# Nanobody variants against a bacterial FHA domain-containing protein

Target, a bacterial FHA domain-containing protein: MAKLVQIKDGSAGVVFPIQKAKITLGRDESNDICLNDSLVSKFHAVIEITVNNAKGGVYEYILQDLESTNNTYVNDQMINLHRLSEGDRIRIGTNNFTFDDSEDQRLDETAKLHKSWIPGVYYTGPK

Starting nanobody, numbered sequentially rather than by an antibody scheme: QVQLVESGGALVQPGGSLRLSCAASGFTSHYDSERWYRQAPGKEREWVAGIIFGGDYTSYEDSVEGRFTISRDDARNTVYLQMNSLKPEDTAVYYCTKRVQYIGRTTPDEYWGQGTQVTVSS

Co-folded model of the target and the binder:
Amino acid sequence: MAKLVQIKDGSAGVVFPIQKAKITLGRDESNDICLNDSLVSKFHAVIEITVNNAKGGVYEYILQDLESTNNTYVNDQMINLHRLSEGDRIRIGTNNFTFDDSEDQRLDETAKLHKSWIPGVYYTGPK
Amino acid sequence: QVQLVESGGALVQPGGSLRLSCAASGFTSHYDSERWYRQAPGKEREWVAGIIFGGDYTSYEDSVEGRFTISRDDARNTVYLQMNSLKPEDTAVYYCTKRVQYIGRTTPDEYWGQGTQVTVSS
């Protein structure tokens, strides 16, 4: 199961599992990942699990910028629509994440050790 | 093969309501957004409303928020603009657009309808 790993000062922070077909990111409290950052649009970006029929029905994680004011960056490049790959670095405003699509069970235990709530970033959706 | 057709424009009294439709055909993309723009005589075209992510997120220009509602009917491939409490300054040609995004590209393909005239006057 894929997840976003927040990066603060080069270290892993909060882990956000991608457990729904759509995970939204933005400054508005209605987003699944609410970013309290004035550089972030109210509805900034979304990650969608989708089926790519051109590749034989493979599931993909598609990051889409929702026409944000300050754009969405992956690996330091501005994107509008980007298929996420393991290790991709995502920047939204001042917030940095790594896309992790590994099945490494140690990441779950490491995330327990790094359970610090980073100010301005929290998970708001029902779980 | 792709086509956007607006309809519903009319002459209406101030305070009245209209519903514009934008019927799309020939589009198969999952990654699109729809917008309404308007252009009054002698003015620049301006954005009015947008809907993105399959209809989940809407946005509005400040002067129309609370009066206009954009919506989408996926079964009919049609986007609507419900315009309430119309004012003379809403008089314009209204255009619908569809922007189709592709993975790995920074510039979407953008398609425009031919427009529908809305006139608000007593």

All structures and outcomes were computed rather than measured, with each effect judged by comparing predicted interfaces.

(1) With lysine in place of Phe53 in CDR2 and glutamate in place of Ile103 in CDR3, the nanobody ended up a weaker predicted binder than the starting template. Phe53 had rested against target Glu48, and Ile103 against target Leu81 and Arg83. The variant could not be placed reliably. Charged side chains may have suited these packing sites poorly, but neither edit was tested alone.

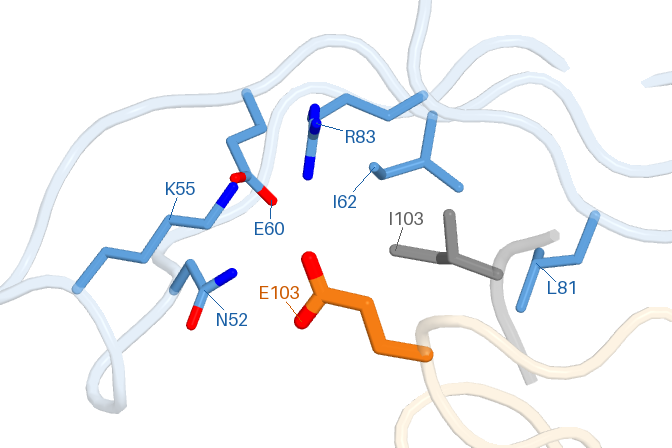
Glutamate in place of Ile103, overlaid on the template's pose near target Leu81 and Arg83, with the old side chain gray, the new one orange and target residues blue. Throughout, dashed lines are the polar contacts of just the one model drawn; the text follows the consensus of the predictions, so the two can differ.

(2) According to the prediction, leucine in place of Tyr31 in CDR1 made the binder worse at holding the target. The tyrosine had lain against target Ile62 and Leu81. No dependable pose emerged, so it is only an inference that leucine lacked the ring's reach across this hydrophobic patch.

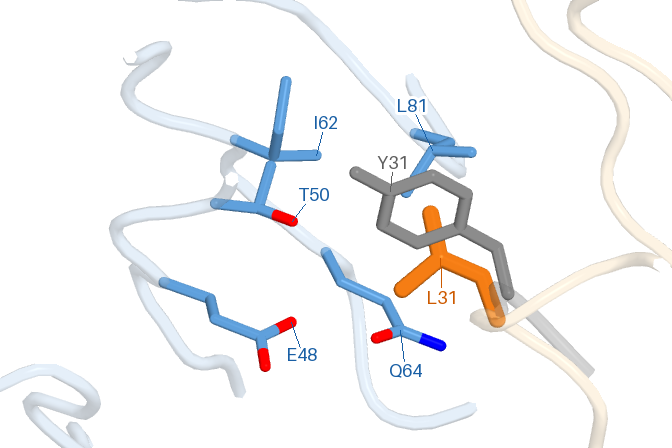
Leucine in place of Tyr31, overlaid on the template's pose near target Ile62 and Leu81.

(3) Tyrosine in place of Phe53 left the binder about on par with the template in predicted binding, and was not kept. Tyrosine preserved the ring that had met target Glu48, which may explain the tolerance, although the variant's placement was too uncertain to confirm this.

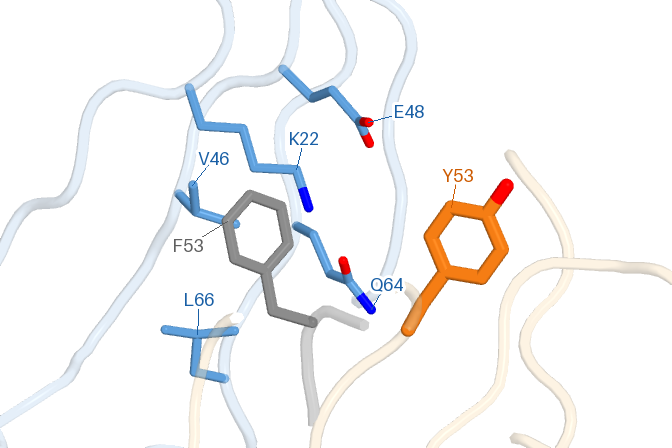
Tyrosine in place of Phe53, with target Lys22, Glu48 and Leu66.

(4) With tyrosine in place of Gln101 and aspartate in place of Gly104, both in CDR3, the modelled complex held together far more tightly than the template's. Tyr101 retained the glutamine's contacts with target Asn80 and Leu81 and also reached target Glu67, adding packing and a hydrogen bond. Whereas Gly104 had only grazed target Leu81, Asp104 formed a backbone-to-backbone hydrogen bond with it, and both packed against and hydrogen-bonded to target His82. Binder Tyr31 and Phe53 also gained contact with target Gln64 and Leu66, respectively. The credit could not be divided between the edits, and both entered the new template.

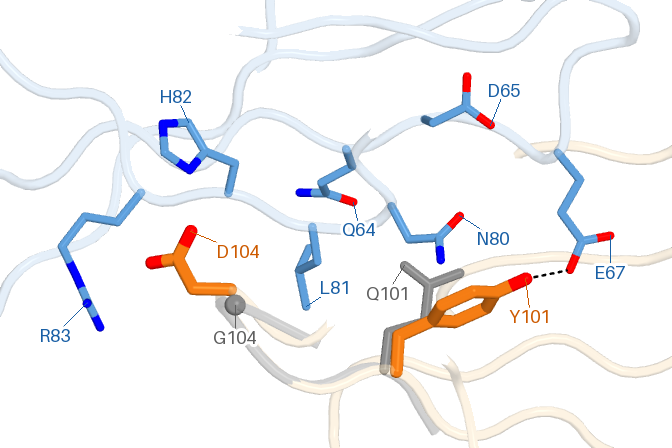
Tyrosine in place of Gln101 and aspartate in place of Gly104, with target Glu67, Asn80, Leu81 and His82.

(5) Serine in place of Phe53 appeared to improve predicted binding. The template's phenylalanine had leaned on target Gln64 and Leu66, while serine only brushed these residues and target Lys22. Binder Tyr31 meanwhile exchanged its packing against target Gln64 for a hydrogen bond to target Glu48. Removing the ring may have let neighboring side chains settle more favorably. This variant became the template.

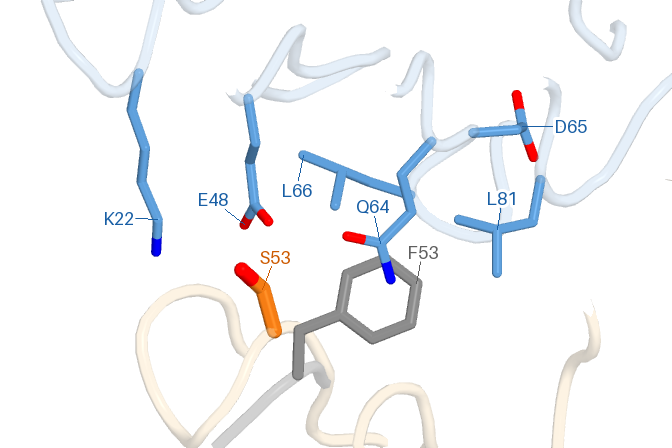
Serine in place of Phe53, with target Lys22, Glu48, Gln64 and Leu66.

(6) With tyrosine in place of Ile52 in CDR2, the nanobody ended up a much weaker predicted binder. Both side chains sat against target Leu66 and Glu67. Binder Ser53 gained a hydrogen bond to target Lys22, but binder Tyr31 lost its bond to target Glu48. The larger ring may have disturbed a site already well filled by isoleucine.

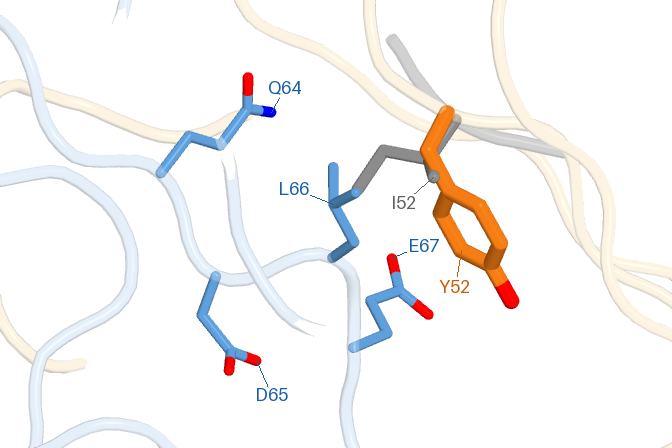
Tyrosine in place of Ile52, with target Leu66 and Glu67.

(7) According to the prediction, leucine in place of Ile52 loosened the binder's hold on the target. Contact with target Leu66 and Glu67 persisted, but the salt bridge from binder Asp56 to target Lys22 disappeared. Because leucine and isoleucine differ only in where they branch, shape seemed to matter here as well as hydrophobicity.

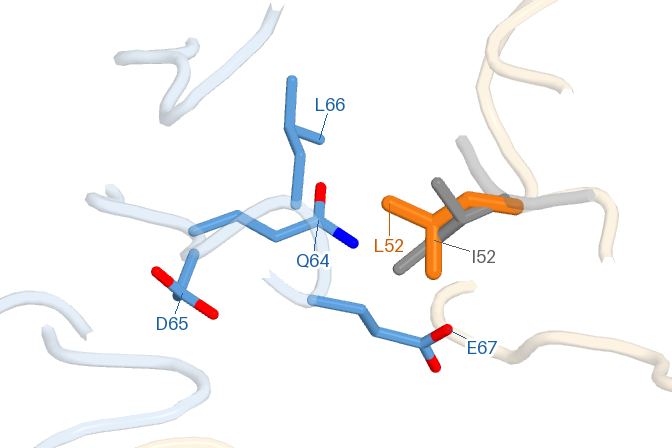
Leucine in place of Ile52, with target Leu66 and Glu67.

(8) Phenylalanine in place of Ser33 and asparagine in place of Arg35, both in CDR1, made the binder far inferior to the template in expected binding. Both original residues had engaged target Glu67, serine through a hydrogen bond and arginine through a salt bridge. No trustworthy pose was obtained, but removing a hydroxyl and a positive charge together plausibly left that carboxylate short of partners.

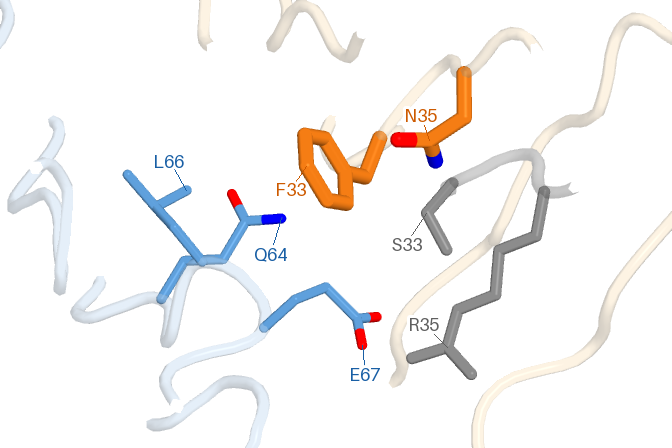
Phenylalanine in place of Ser33 and asparagine in place of Arg35, with target Gln64, Leu66 and Glu67.

(9) With asparagine in place of Thr106 in CDR3, the modelled complex held about as tightly as the template's. The backbone hydrogen bond to target Asn80 survived, consistent with a contact that depended little on side-chain identity. The template kept threonine.

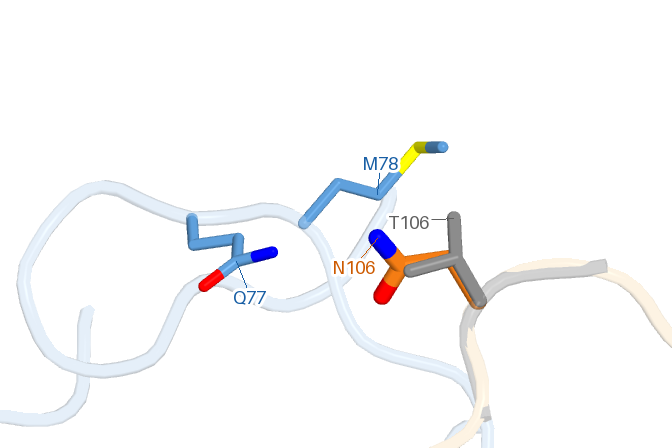
Asparagine in place of Thr106, with target Gln77 and Met78.

(10) Histidine in place of Tyr101 and tryptophan in place of Ile103 appeared to impair predicted binding severely. His101 still met target Asn80 but no longer engaged target Glu67 or Leu81, while Trp103 extended its packing to target Ile62 and His82. Binder Asp104 stopped packing against that histidine, and binder Tyr31 traded its hydrogen bond to target Glu48 for a backbone one to target Gln64. The wider reach of tryptophan apparently did not offset these losses, though either edit could have contributed to the decline.

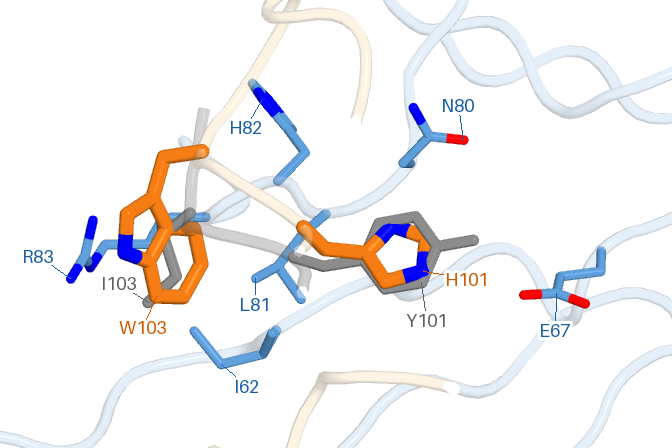
Histidine in place of Tyr101 and tryptophan in place of Ile103, with target Ile62, Glu67, Leu81 and His82.

(11) With tyrosine in place of Asp104, the nanobody ended up a weaker predicted binder. The aspartate's hydrogen bonds to target Leu81 and His82 were lost, and the tyrosine found no lasting contact. Binder Tyr101 also ceased packing against target Glu67. A compact polar residue seemed better able to hold this loop against the target strand.

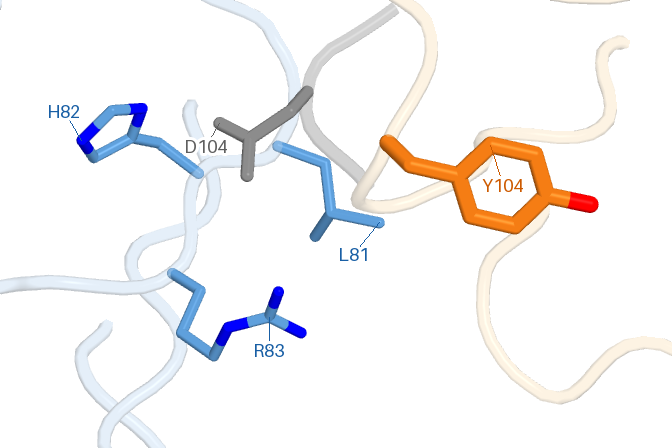
Tyrosine in place of Asp104, with target Leu81, His82 and Arg83.

(12) According to the prediction, tryptophan in place of Tyr102 in CDR3 made the binder neither appreciably better nor worse at holding the target. Each ring merely skimmed target Leu81, suggesting a peripheral position. The edit was not carried forward.

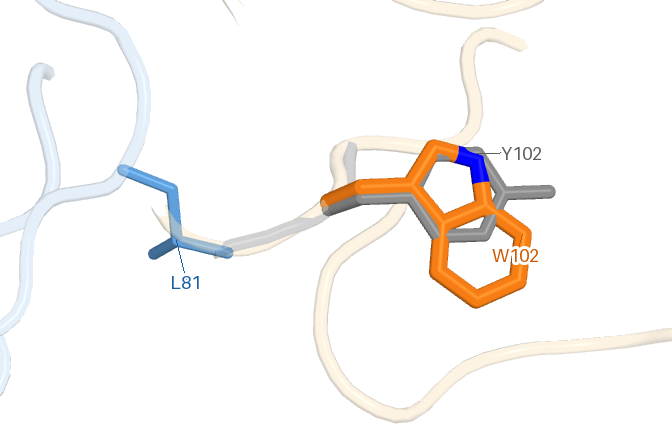
Tryptophan in place of Tyr102, with target Leu81.

(13) In computed binding, tryptophan in place of Ser53 made the binder inferior to the template. Where serine had made only light contact, tryptophan pressed against target Lys22, Val46 and Leu66, and binder Asp56 lost its salt bridge to that lysine. The added bulk may have cost more than the extra packing returned.

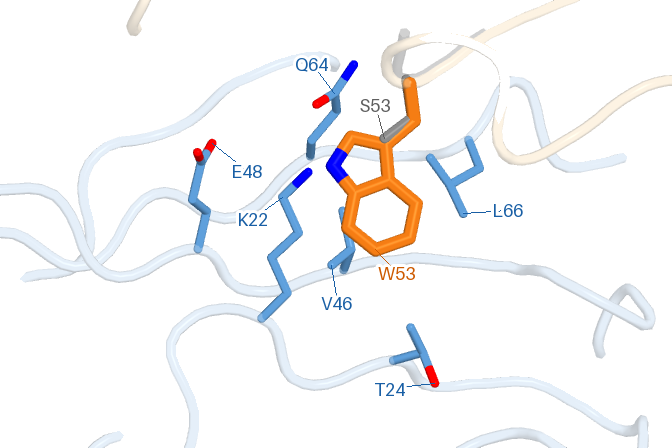
Tryptophan in place of Ser53, with target Lys22, Val46 and Leu66.

(14) With asparagine in place of Ile52, the modelled complex held far less tightly than the template's. Packing against target Leu66 and Glu67 dwindled to a faint contact with the leucine, and binder Tyr101 no longer packed against the glutamate. A polar amide was probably a poor substitute for the hydrocarbon surface of isoleucine.

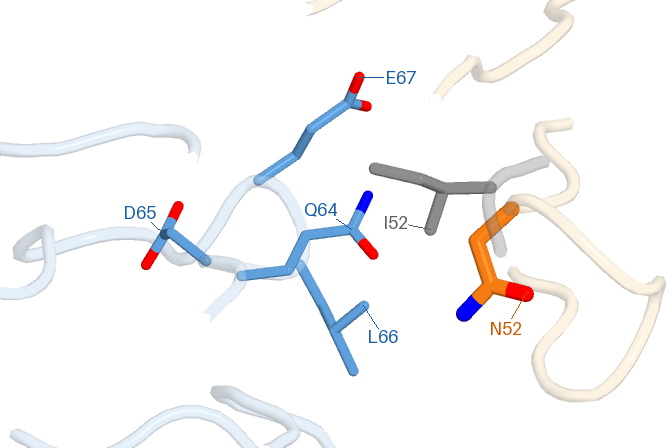
Asparagine in place of Ile52, with target Leu66 and Glu67.

(15) Leucine in place of Ile103 and serine in place of Thr106 appeared to impair predicted binding. Leu103 kept the contacts with target Leu81 and Arg83 and added target Ile62 and His82, while Ser106 preserved the backbone hydrogen bond to target Asn80. The contacts did not explain the decline, and neither edit was isolated.

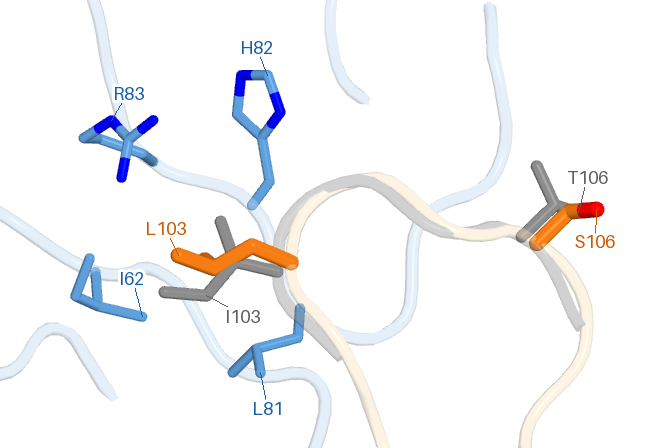
Leucine in place of Ile103 and serine in place of Thr106, with target Ile62, Leu81, His82 and Arg83.

(16) With leucine in place of Tyr101, the nanobody ended up a far weaker predicted binder. The pose shifted, and Leu101 lay against target Ile62, Leu81 and Arg83, without the tyrosine's links to target Glu67 and Asn80. Binder Ser33 lost its hydrogen bond to target Glu67, binder Ile52 its packing there, and binder Tyr57 its contact with target Phe43. New contacts from binder Tyr31 and Arg35 did not compensate. The tyrosine's ring and hydroxyl thus seemed to anchor the binder's orientation.

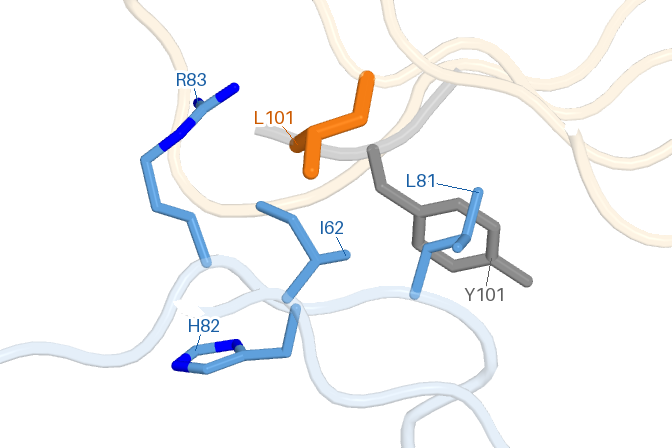
Leucine in place of Tyr101, with the template overlaid on the new pose near target Ile62, Leu81 and Arg83.

(17) According to the prediction, phenylalanine in place of Ser53 and serine in place of Arg105 in CDR3 made the binder worse at holding the target. Phe53 packed against target Lys22, Val46, Gln64 and Leu66, while binder position 105 stayed at the fringe of the interface. The returning ring was the likelier cause, given variant 5, although an effect of the lost charge could not be excluded.

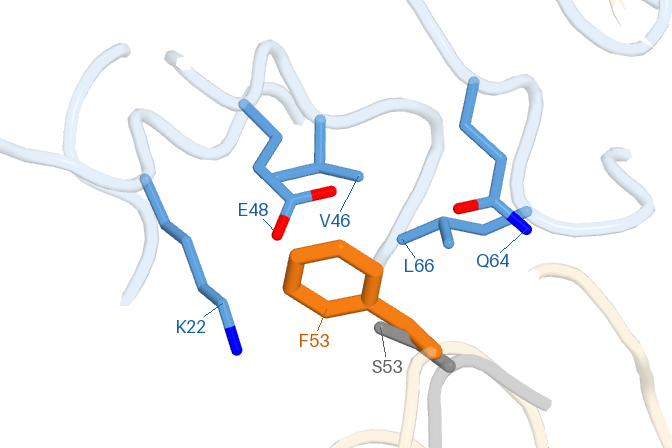
Phenylalanine in place of Ser53, with target Lys22, Val46, Gln64 and Leu66.

(18) Phenylalanine in place of Ser53 and glutamate in place of Thr107 in CDR3 left the binder inferior to the template in expected binding. The ring lay against target Lys22, Val46 and Leu66, whereas neither residue at binder position 107 made a persistent contact. This again suggested a penalty for bulk at position 53, without clearing the glutamate.

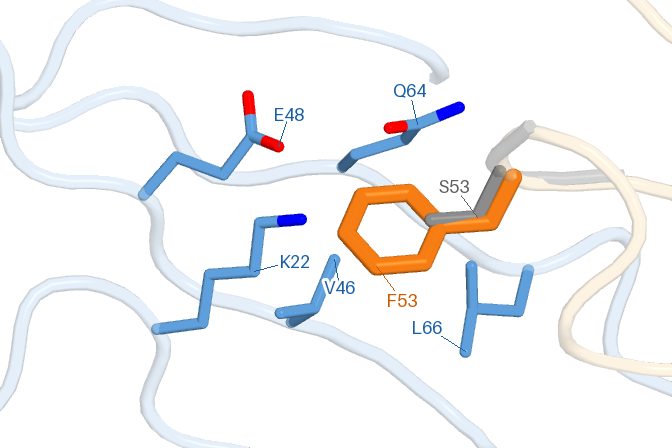
Phenylalanine in place of Ser53, with target Lys22, Val46 and Leu66.

The best design overall was variant 5: QVQLVESGGALVQPGGSLRLSCAASGFTSHYDSERWYRQAPGKEREWVAGIISGGDYTSYEDSVEGRFTISRDDARNTVYLQMNSLKPEDTAVYYCTKRVYYIDRTTPDEYWGQGTQVTVSS

It carried serine in place of Phe53, tyrosine in place of Gln101 and aspartate in place of Gly104. Its predicted binding was far better than that of the starting nanobody, and its interface was modelled with moderate confidence.

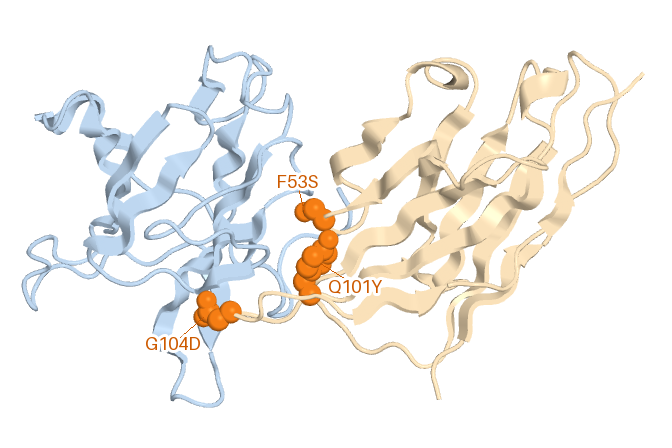
The whole final complex, with the target pale blue, the binder pale orange and the side chains that differ from the start as orange spheres.

Overall, the predictions favored a binder that engaged both the target's Leu66–Glu67 loop and its stretch from Asn80 to Arg83. Binder Tyr101 spanned these sites with its ring and hydroxyl, while binder Ser33 and Arg35 offered target Glu67 a hydrogen bond and a positive charge. In CDR2, the preference was for hydrophobic, beta-branched Ile52 beside a small residue at 53, with Asp56 paired to target Lys22. Elsewhere on the binder, the favored set was aromatic Tyr31, hydrophobic Ile103 and compact, polar Asp104, while positions 102 and 106 each tolerated a similar residue. The predictions argued against bulky rings at binder positions 52, 53 and 104, leucine at 31, 52 or 101, a polar amide at 52, and removing the partners of target Glu67.